# Edits to a minibinder against a PqqD family protein

Target, a PqqD family protein from Prevotellaceae: MNSLKIENMGNKYNYENVLGEIACYIAKECNLTPSEAVGVVMNDDCTDAVIEEIQKSDKIDIEALASRYLTEELC

Starting binder, 93 residues: QAEERLVEGYSHEEIIAMIRREISEGERVARENPDDEKVEFLREFIKLLKEMLAEVEAGKPVSPRTVRAMELAEFFIRSIKERAKEIRRRAAQ

Modelled complex:
């Protein structure tokens, strides 16, 4: 079983949609290039945080998750 | 008959084909939708996937980073395709 099956963990949200939205959000809010934003969401530590937040809540707060990435990686 | 090592239920050739298919689809979507702002993100993931493809072709196992890059490329491909469909639907009205 590899991580290609992360979407099959039974949560309500598509994990890749959340990371993709985070990349778009931080590029806009922090004036990052697409290359820089991609680097942020490719950080391995971000995967566990995103999965944990998705499982904890019925609503995903993209701004809150992006803020965790920015606090740890960039801003 | 030199057999390639299977990884997690997929043959080495199957994994390479999956990565190549993702790259090819991503490039097509980027070419067909040059004005979509998400194309720049998609091109970055295509660049990563090409590097990762070279590693897998050299015999390295598929890394978690490769899987993440494929998943994010698929997100941007879907997002761009869905927006293009909406534009065409609105133009047809």

The site was a mostly helical surface, met by the binder's third and fourth helices. From helix 3, Phe41 lay against target Ala23, Cys24, Ala27 and Pro34, and Phe45 against target Val38 and Met42. From helix 4, Arg65 and Arg68 reached target Met42, while Glu71, Leu72, Phe75, Phe76 and Arg78 lined the target stretch from Glu16 to Cys24.

All structures and outcomes here were computational predictions, untested by experiment. Each variant was made from the working design, the best binder up to that point, and compared with it.

Variant 1. Glu44→Thr with Val67→Tyr scored level with the working design, and neither edit was kept. In helix 3, Glu44 had touched target Pro34, Ser35 and Val38, whereas threonine reached only Val38. Position 67, in helix 4, had no lasting target contact with either side chain.

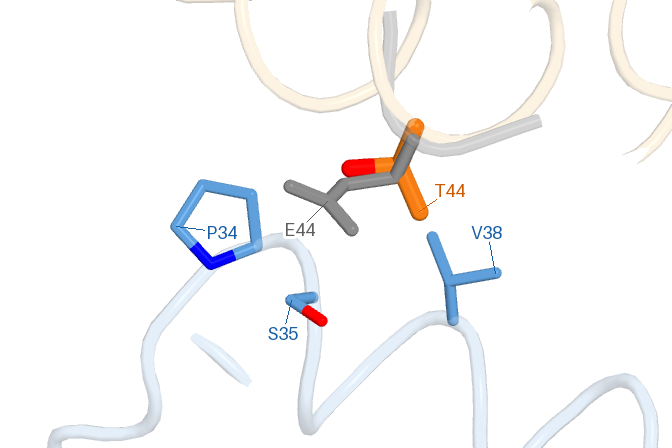
Glu44→Thr, with the old side chain in gray, the new one in orange, and target Pro34, Ser35 and Val38 in blue. In every panel, a dashed line is a polar contact in that particular model; the description keeps to bonds found in a majority of the models.

Variant 2. Glu51→Gly with Ala84→Gly made no appreciable difference and was set aside. These positions, in helices 3 and 4, had no stable hold on the target before or after. Glycine tends to destabilize helices, but no net cost showed here.

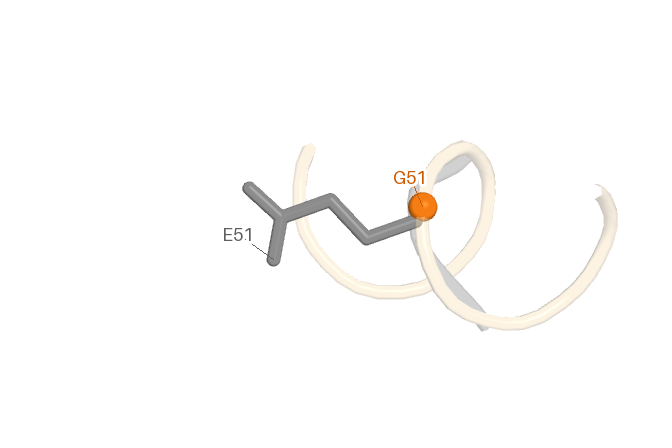
Glu51→Gly, with no target residue near enough to draw.

Variant 3. Leu6→Ile performed about as well as the working design and was not kept. The helix 1 leucine had no regular partner, and isoleucine only grazed target Leu4 and Lys5, probably too lightly to matter.

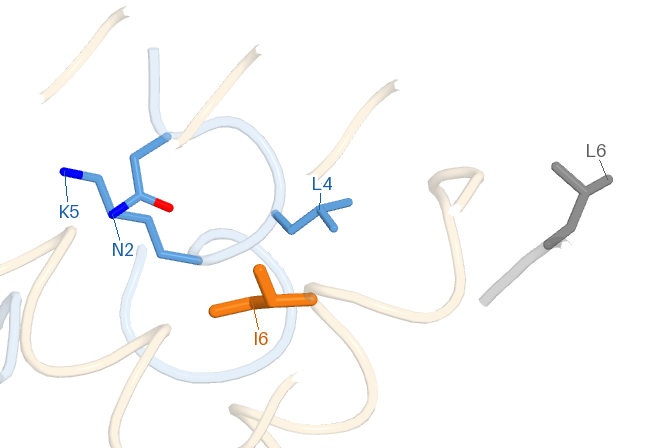
Leu6→Ile near target Asn2, Leu4 and Lys5, with the old binder overlaid on the new pose.

Variant 4. Phe76→Ile scored far below the working design and was dropped. The helix 4 ring had rested on target Gly20 and Cys24; with isoleucine, the binder could not be placed reliably. Glycine leaves the helix backbone exposed, and a flat ring probably covers that surface better than a shorter, branched side chain.

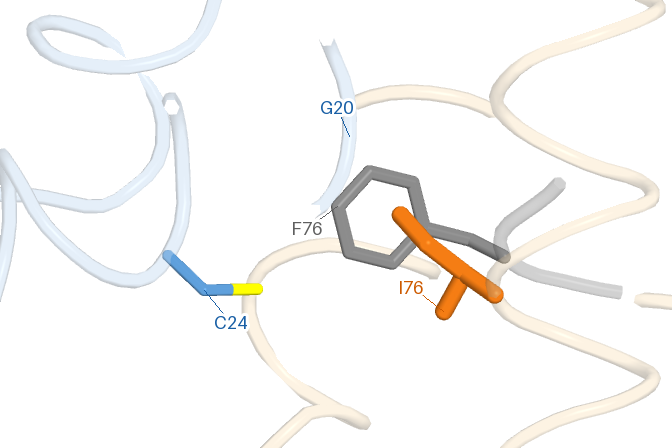
Phe76→Ile beside target Gly20 and Cys24.

Variant 5. Glu44→Thr alone outperformed the working design in silico and was carried forward. Threonine kept target Val38 while giving up Pro34 and Ser35, and its methyl group may suit that nonpolar spot better than a carboxylate. By inference, Val67→Tyr had masked this benefit in variant 1, though the contacts did not show how.

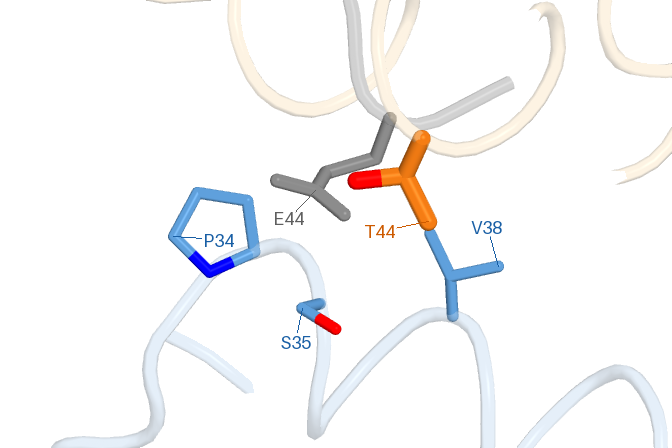
Glu44→Thr beside target Pro34, Ser35 and Val38.

Variant 6. Arg5→Tyr left performance essentially unchanged and was not adopted. The binder shifted on the target, but neither side chain made a persistent contact from this helix 1 position.

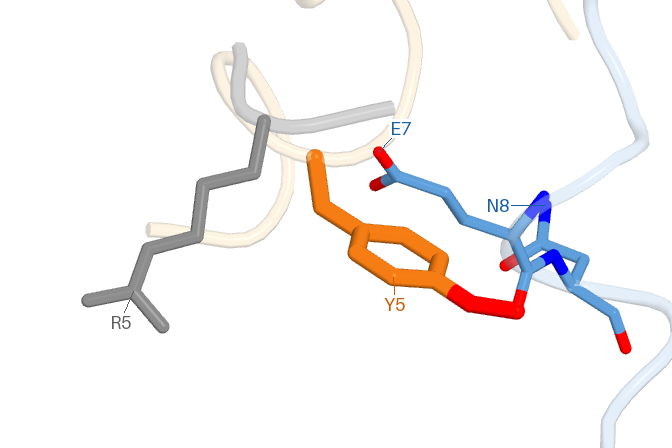
Arg5→Tyr near target Glu7 and Asn8.

Variant 7. Glu71→Arg scored above the working design and was kept. The helix 4 glutamate had hydrogen-bonded to target Tyr15 but sat near the like charge of target Glu16. Arginine formed a salt bridge with Glu16 and a hydrogen bond to the target Tyr13 backbone, while binder Glu3 gained one to Tyr15. Charge pairing may have helped, but several contacts changed together, leaving the cause uncertain.

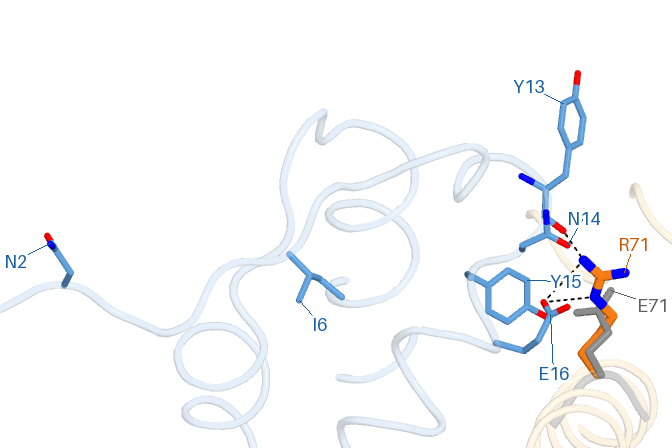
Glu71→Arg among target residues including Tyr13, Tyr15 and Glu16.

Variant 8. Phe75→Arg came out about even, so phenylalanine stayed. The helix 4 ring had covered target Glu16, Asn17, Gly20 and Glu21. Arginine still lay along Glu16 and Gly20 and formed a salt bridge with Glu21, which may have offset the lost packing.

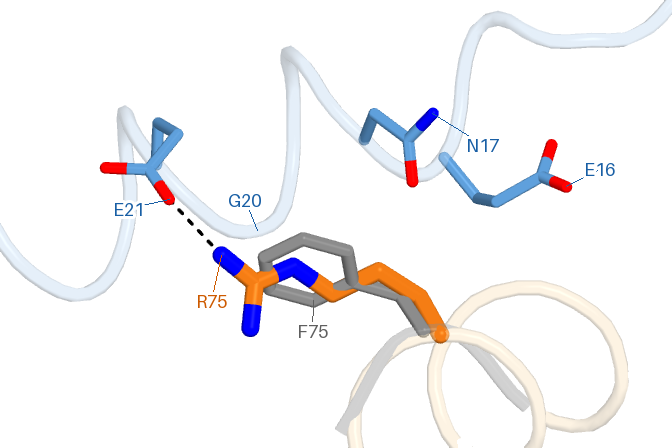
Phe75→Arg beside target Glu16, Asn17, Gly20 and Glu21.

Variant 9. Phe41→Asn underperformed badly in silico and was discarded. Phenylalanine had filled the patch formed by target Ala23, Cys24, Ala27 and Pro34, and without it no dependable arrangement of the complex emerged. Asparagine was probably too small and polar for this hydrophobic surface.

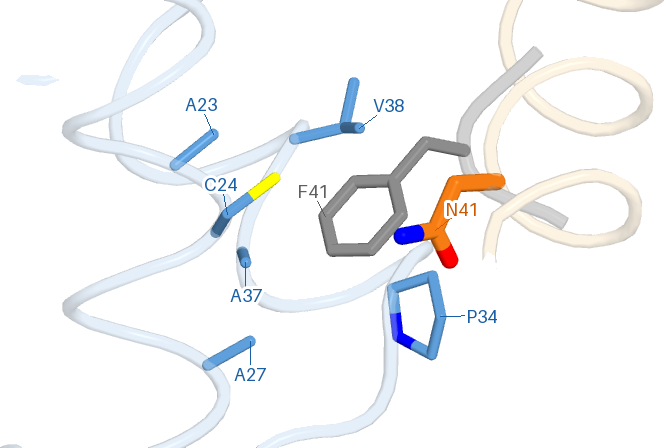
Phe41→Asn, overlaid on the earlier design's pose, with target residues including Ala23, Cys24, Ala27 and Pro34.

Variant 10. Lys38→Ile with Glu74→Gly scored above the working design, and both edits were carried forward. Binder Lys38, in a loop, had brushed target Glu21 and Cys24; isoleucine brushed only Cys24. Position 74, in helix 4, had no consistent contact either way. The contacts did not explain the gain, and neither edit was tried alone.

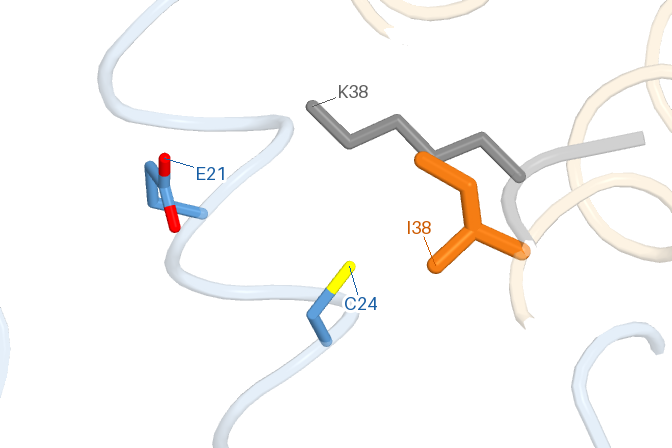
Lys38→Ile near target Glu21 and Cys24.

Variant 11. Ala69→Leu scored below the working design and was rejected. The helix 4 alanine had only skimmed target Met42. Leucine pressed against it, but binder Arg68 lost its hydrogen bond to the Met42 backbone, suggesting that the extra bulk disturbed the local fit.

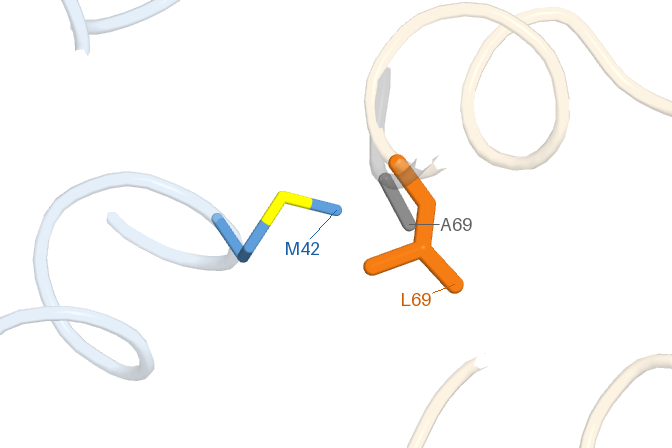
Ala69→Leu beside target Met42.

Variant 12. Ala2→Ser had no clear effect and was not retained. It removed only a glancing contact between helix 1 and target Gln55.

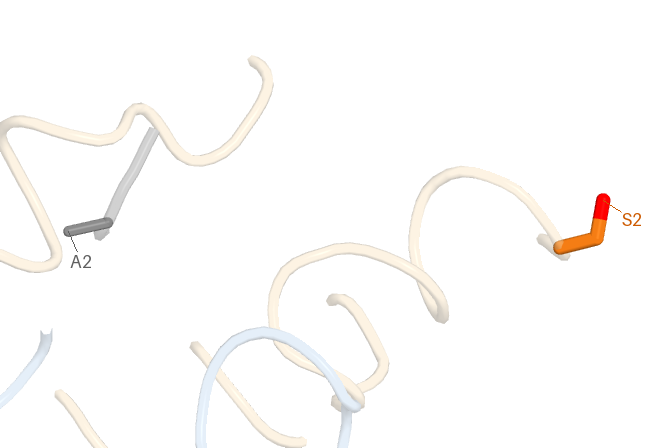
Ala2→Ser, with the old binder overlaid on the new pose and no target residue near enough to draw.

Variant 13. Gln1→Leu with Arg68→Glu fell far below the working design and was dropped. Arg68 had touched target Met42 and Thr47, hydrogen-bonded to the Met42 backbone and formed a salt bridge with target Asp48. The binder shifted, leaving glutamate against target Tyr15 instead, while the previously free binder terminus just reached target Gln55 through Leu1. Repulsion from Asp48 was a plausible cause, though the edits were not separated.

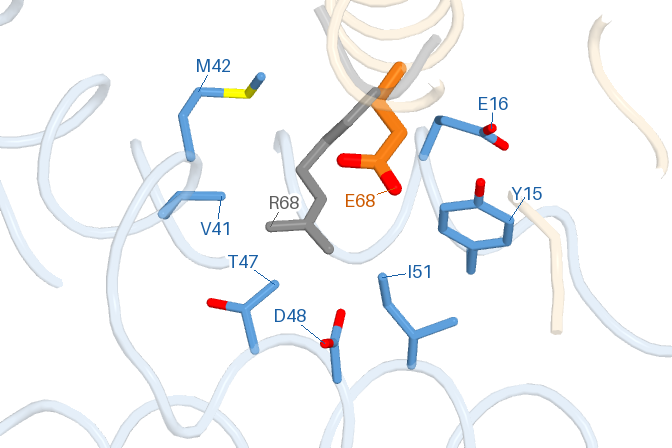
Arg68→Glu among target residues including Tyr15, Met42, Thr47 and Asp48.

Variant 14. Tyr10→Phe with Arg68→Glu also underperformed by a wide margin in silico and was discarded. Loop position 10 had no lasting contact in either form. Glu68 retained only its packing against target Met42, the binder moved, and its Glu3 lost target Tyr15. Two large losses sharing Arg68→Glu implicated that edit without isolating it.

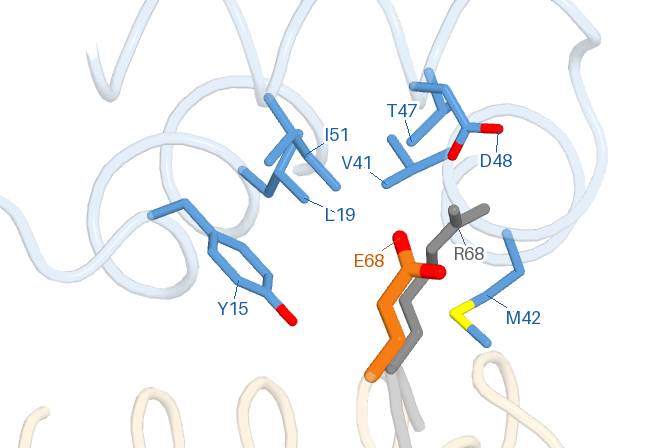
Arg68→Glu with target residues including Leu19, Met42, Thr47 and Asp48.

Variant 15. Arg71→Asp scored on a par with the working design, which kept its arginine. Aspartate hydrogen-bonded to target Tyr15 but replaced the salt bridge to target Glu16 with a close like charge. This argued against charge alone explaining variant 7, and the contacts did not settle why glutamate had fared worse.

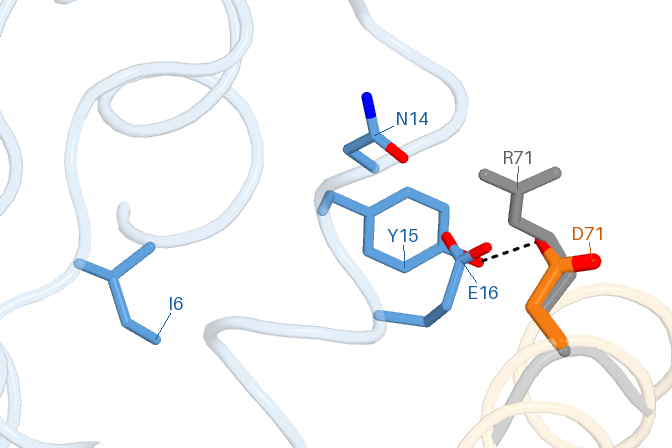
Arg71→Asp beside target Ile6, Asn14, Tyr15 and Glu16.

Variant 16. Phe45→Ile scored far below the working design and was not kept. The helix 3 ring had spanned target Val38 and Met42, whereas isoleucine reached only Met42. Hydrophobicity was apparently insufficient without the ring's reach and shape.

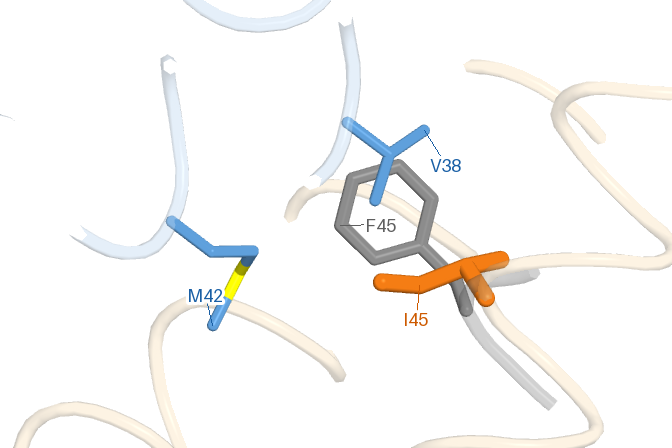
Phe45→Ile beside target Val38 and Met42.

Variant 17. Arg68→Leu roughly matched the working design, so arginine remained. Leucine stayed against target Met42 but gave up the backbone hydrogen bond and the links to target Thr47 and Asp48. The salt bridge thus seemed dispensable, and the losses with glutamate more likely came from introducing negative charge.

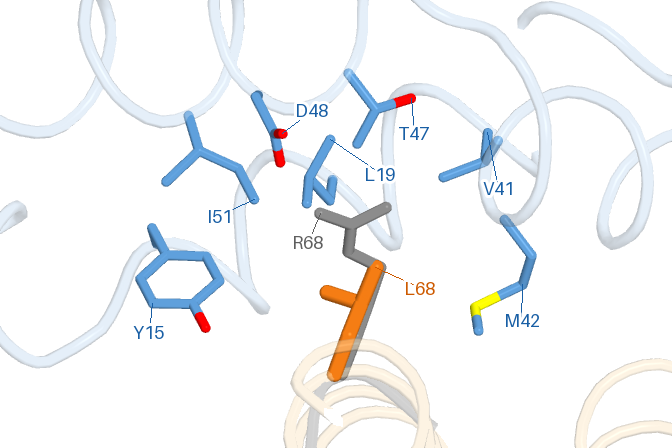
Arg68→Leu among target residues including Met42, Thr47 and Asp48.

Variant 18. Leu6→His brought no real change and was left out. Leucine had grazed target Tyr15, and histidine found no stable partner. Binder Glu3 also lost Tyr15, suggesting that these helix 1 contacts contributed little.

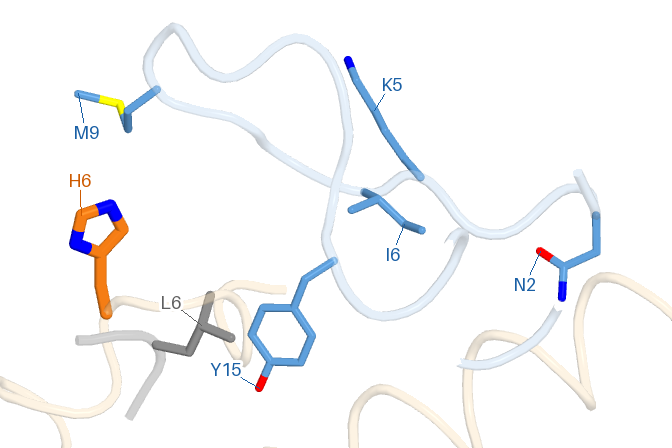
Leu6→His near target residues including Ile6, Met9 and Tyr15.

The best design overall was variant 10, carrying Lys38→Ile, Glu44→Thr, Glu71→Arg and Glu74→Gly. It scored far above the starting binder, and its interface was predicted with confidence.

Final sequence: QAEERLVEGYSHEEIIAMIRREISEGERVARENPDDEIVEFLRTFIKLLKEMLAEVEAGKPVSPRTVRAMRLAGFFIRSIKERAKEIRRRAAQ

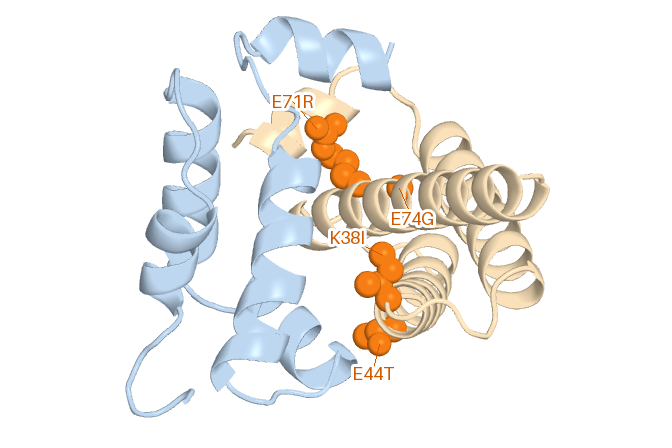
The final complex, with the target in pale blue, the binder in pale orange and side chains that differ from the start as orange spheres.

Against this target, the predictions favored an interface built on three binder phenylalanines: Phe41 on target Ala23, Cys24, Ala27 and Pro34, Phe45 across target Val38 and Met42, and Phe76 over target Gly20 and Cys24. Around them, they preferred threonine to glutamate at binder position 44, facing target Val38, and arginine to glutamate at 71, facing target Tyr15 and Glu16, although aspartate did about as well as arginine. Binder position 68 accepted arginine or leucine, and 75 accepted phenylalanine or arginine. Binder Ile38 and Gly74 were favored as a pair, while edits to helix 1 changed little. The predictions weighed against smaller, nonaromatic replacements for the three rings, leucine's bulk at position 69 and, most likely, a negative charge at position 68 near target Asp48.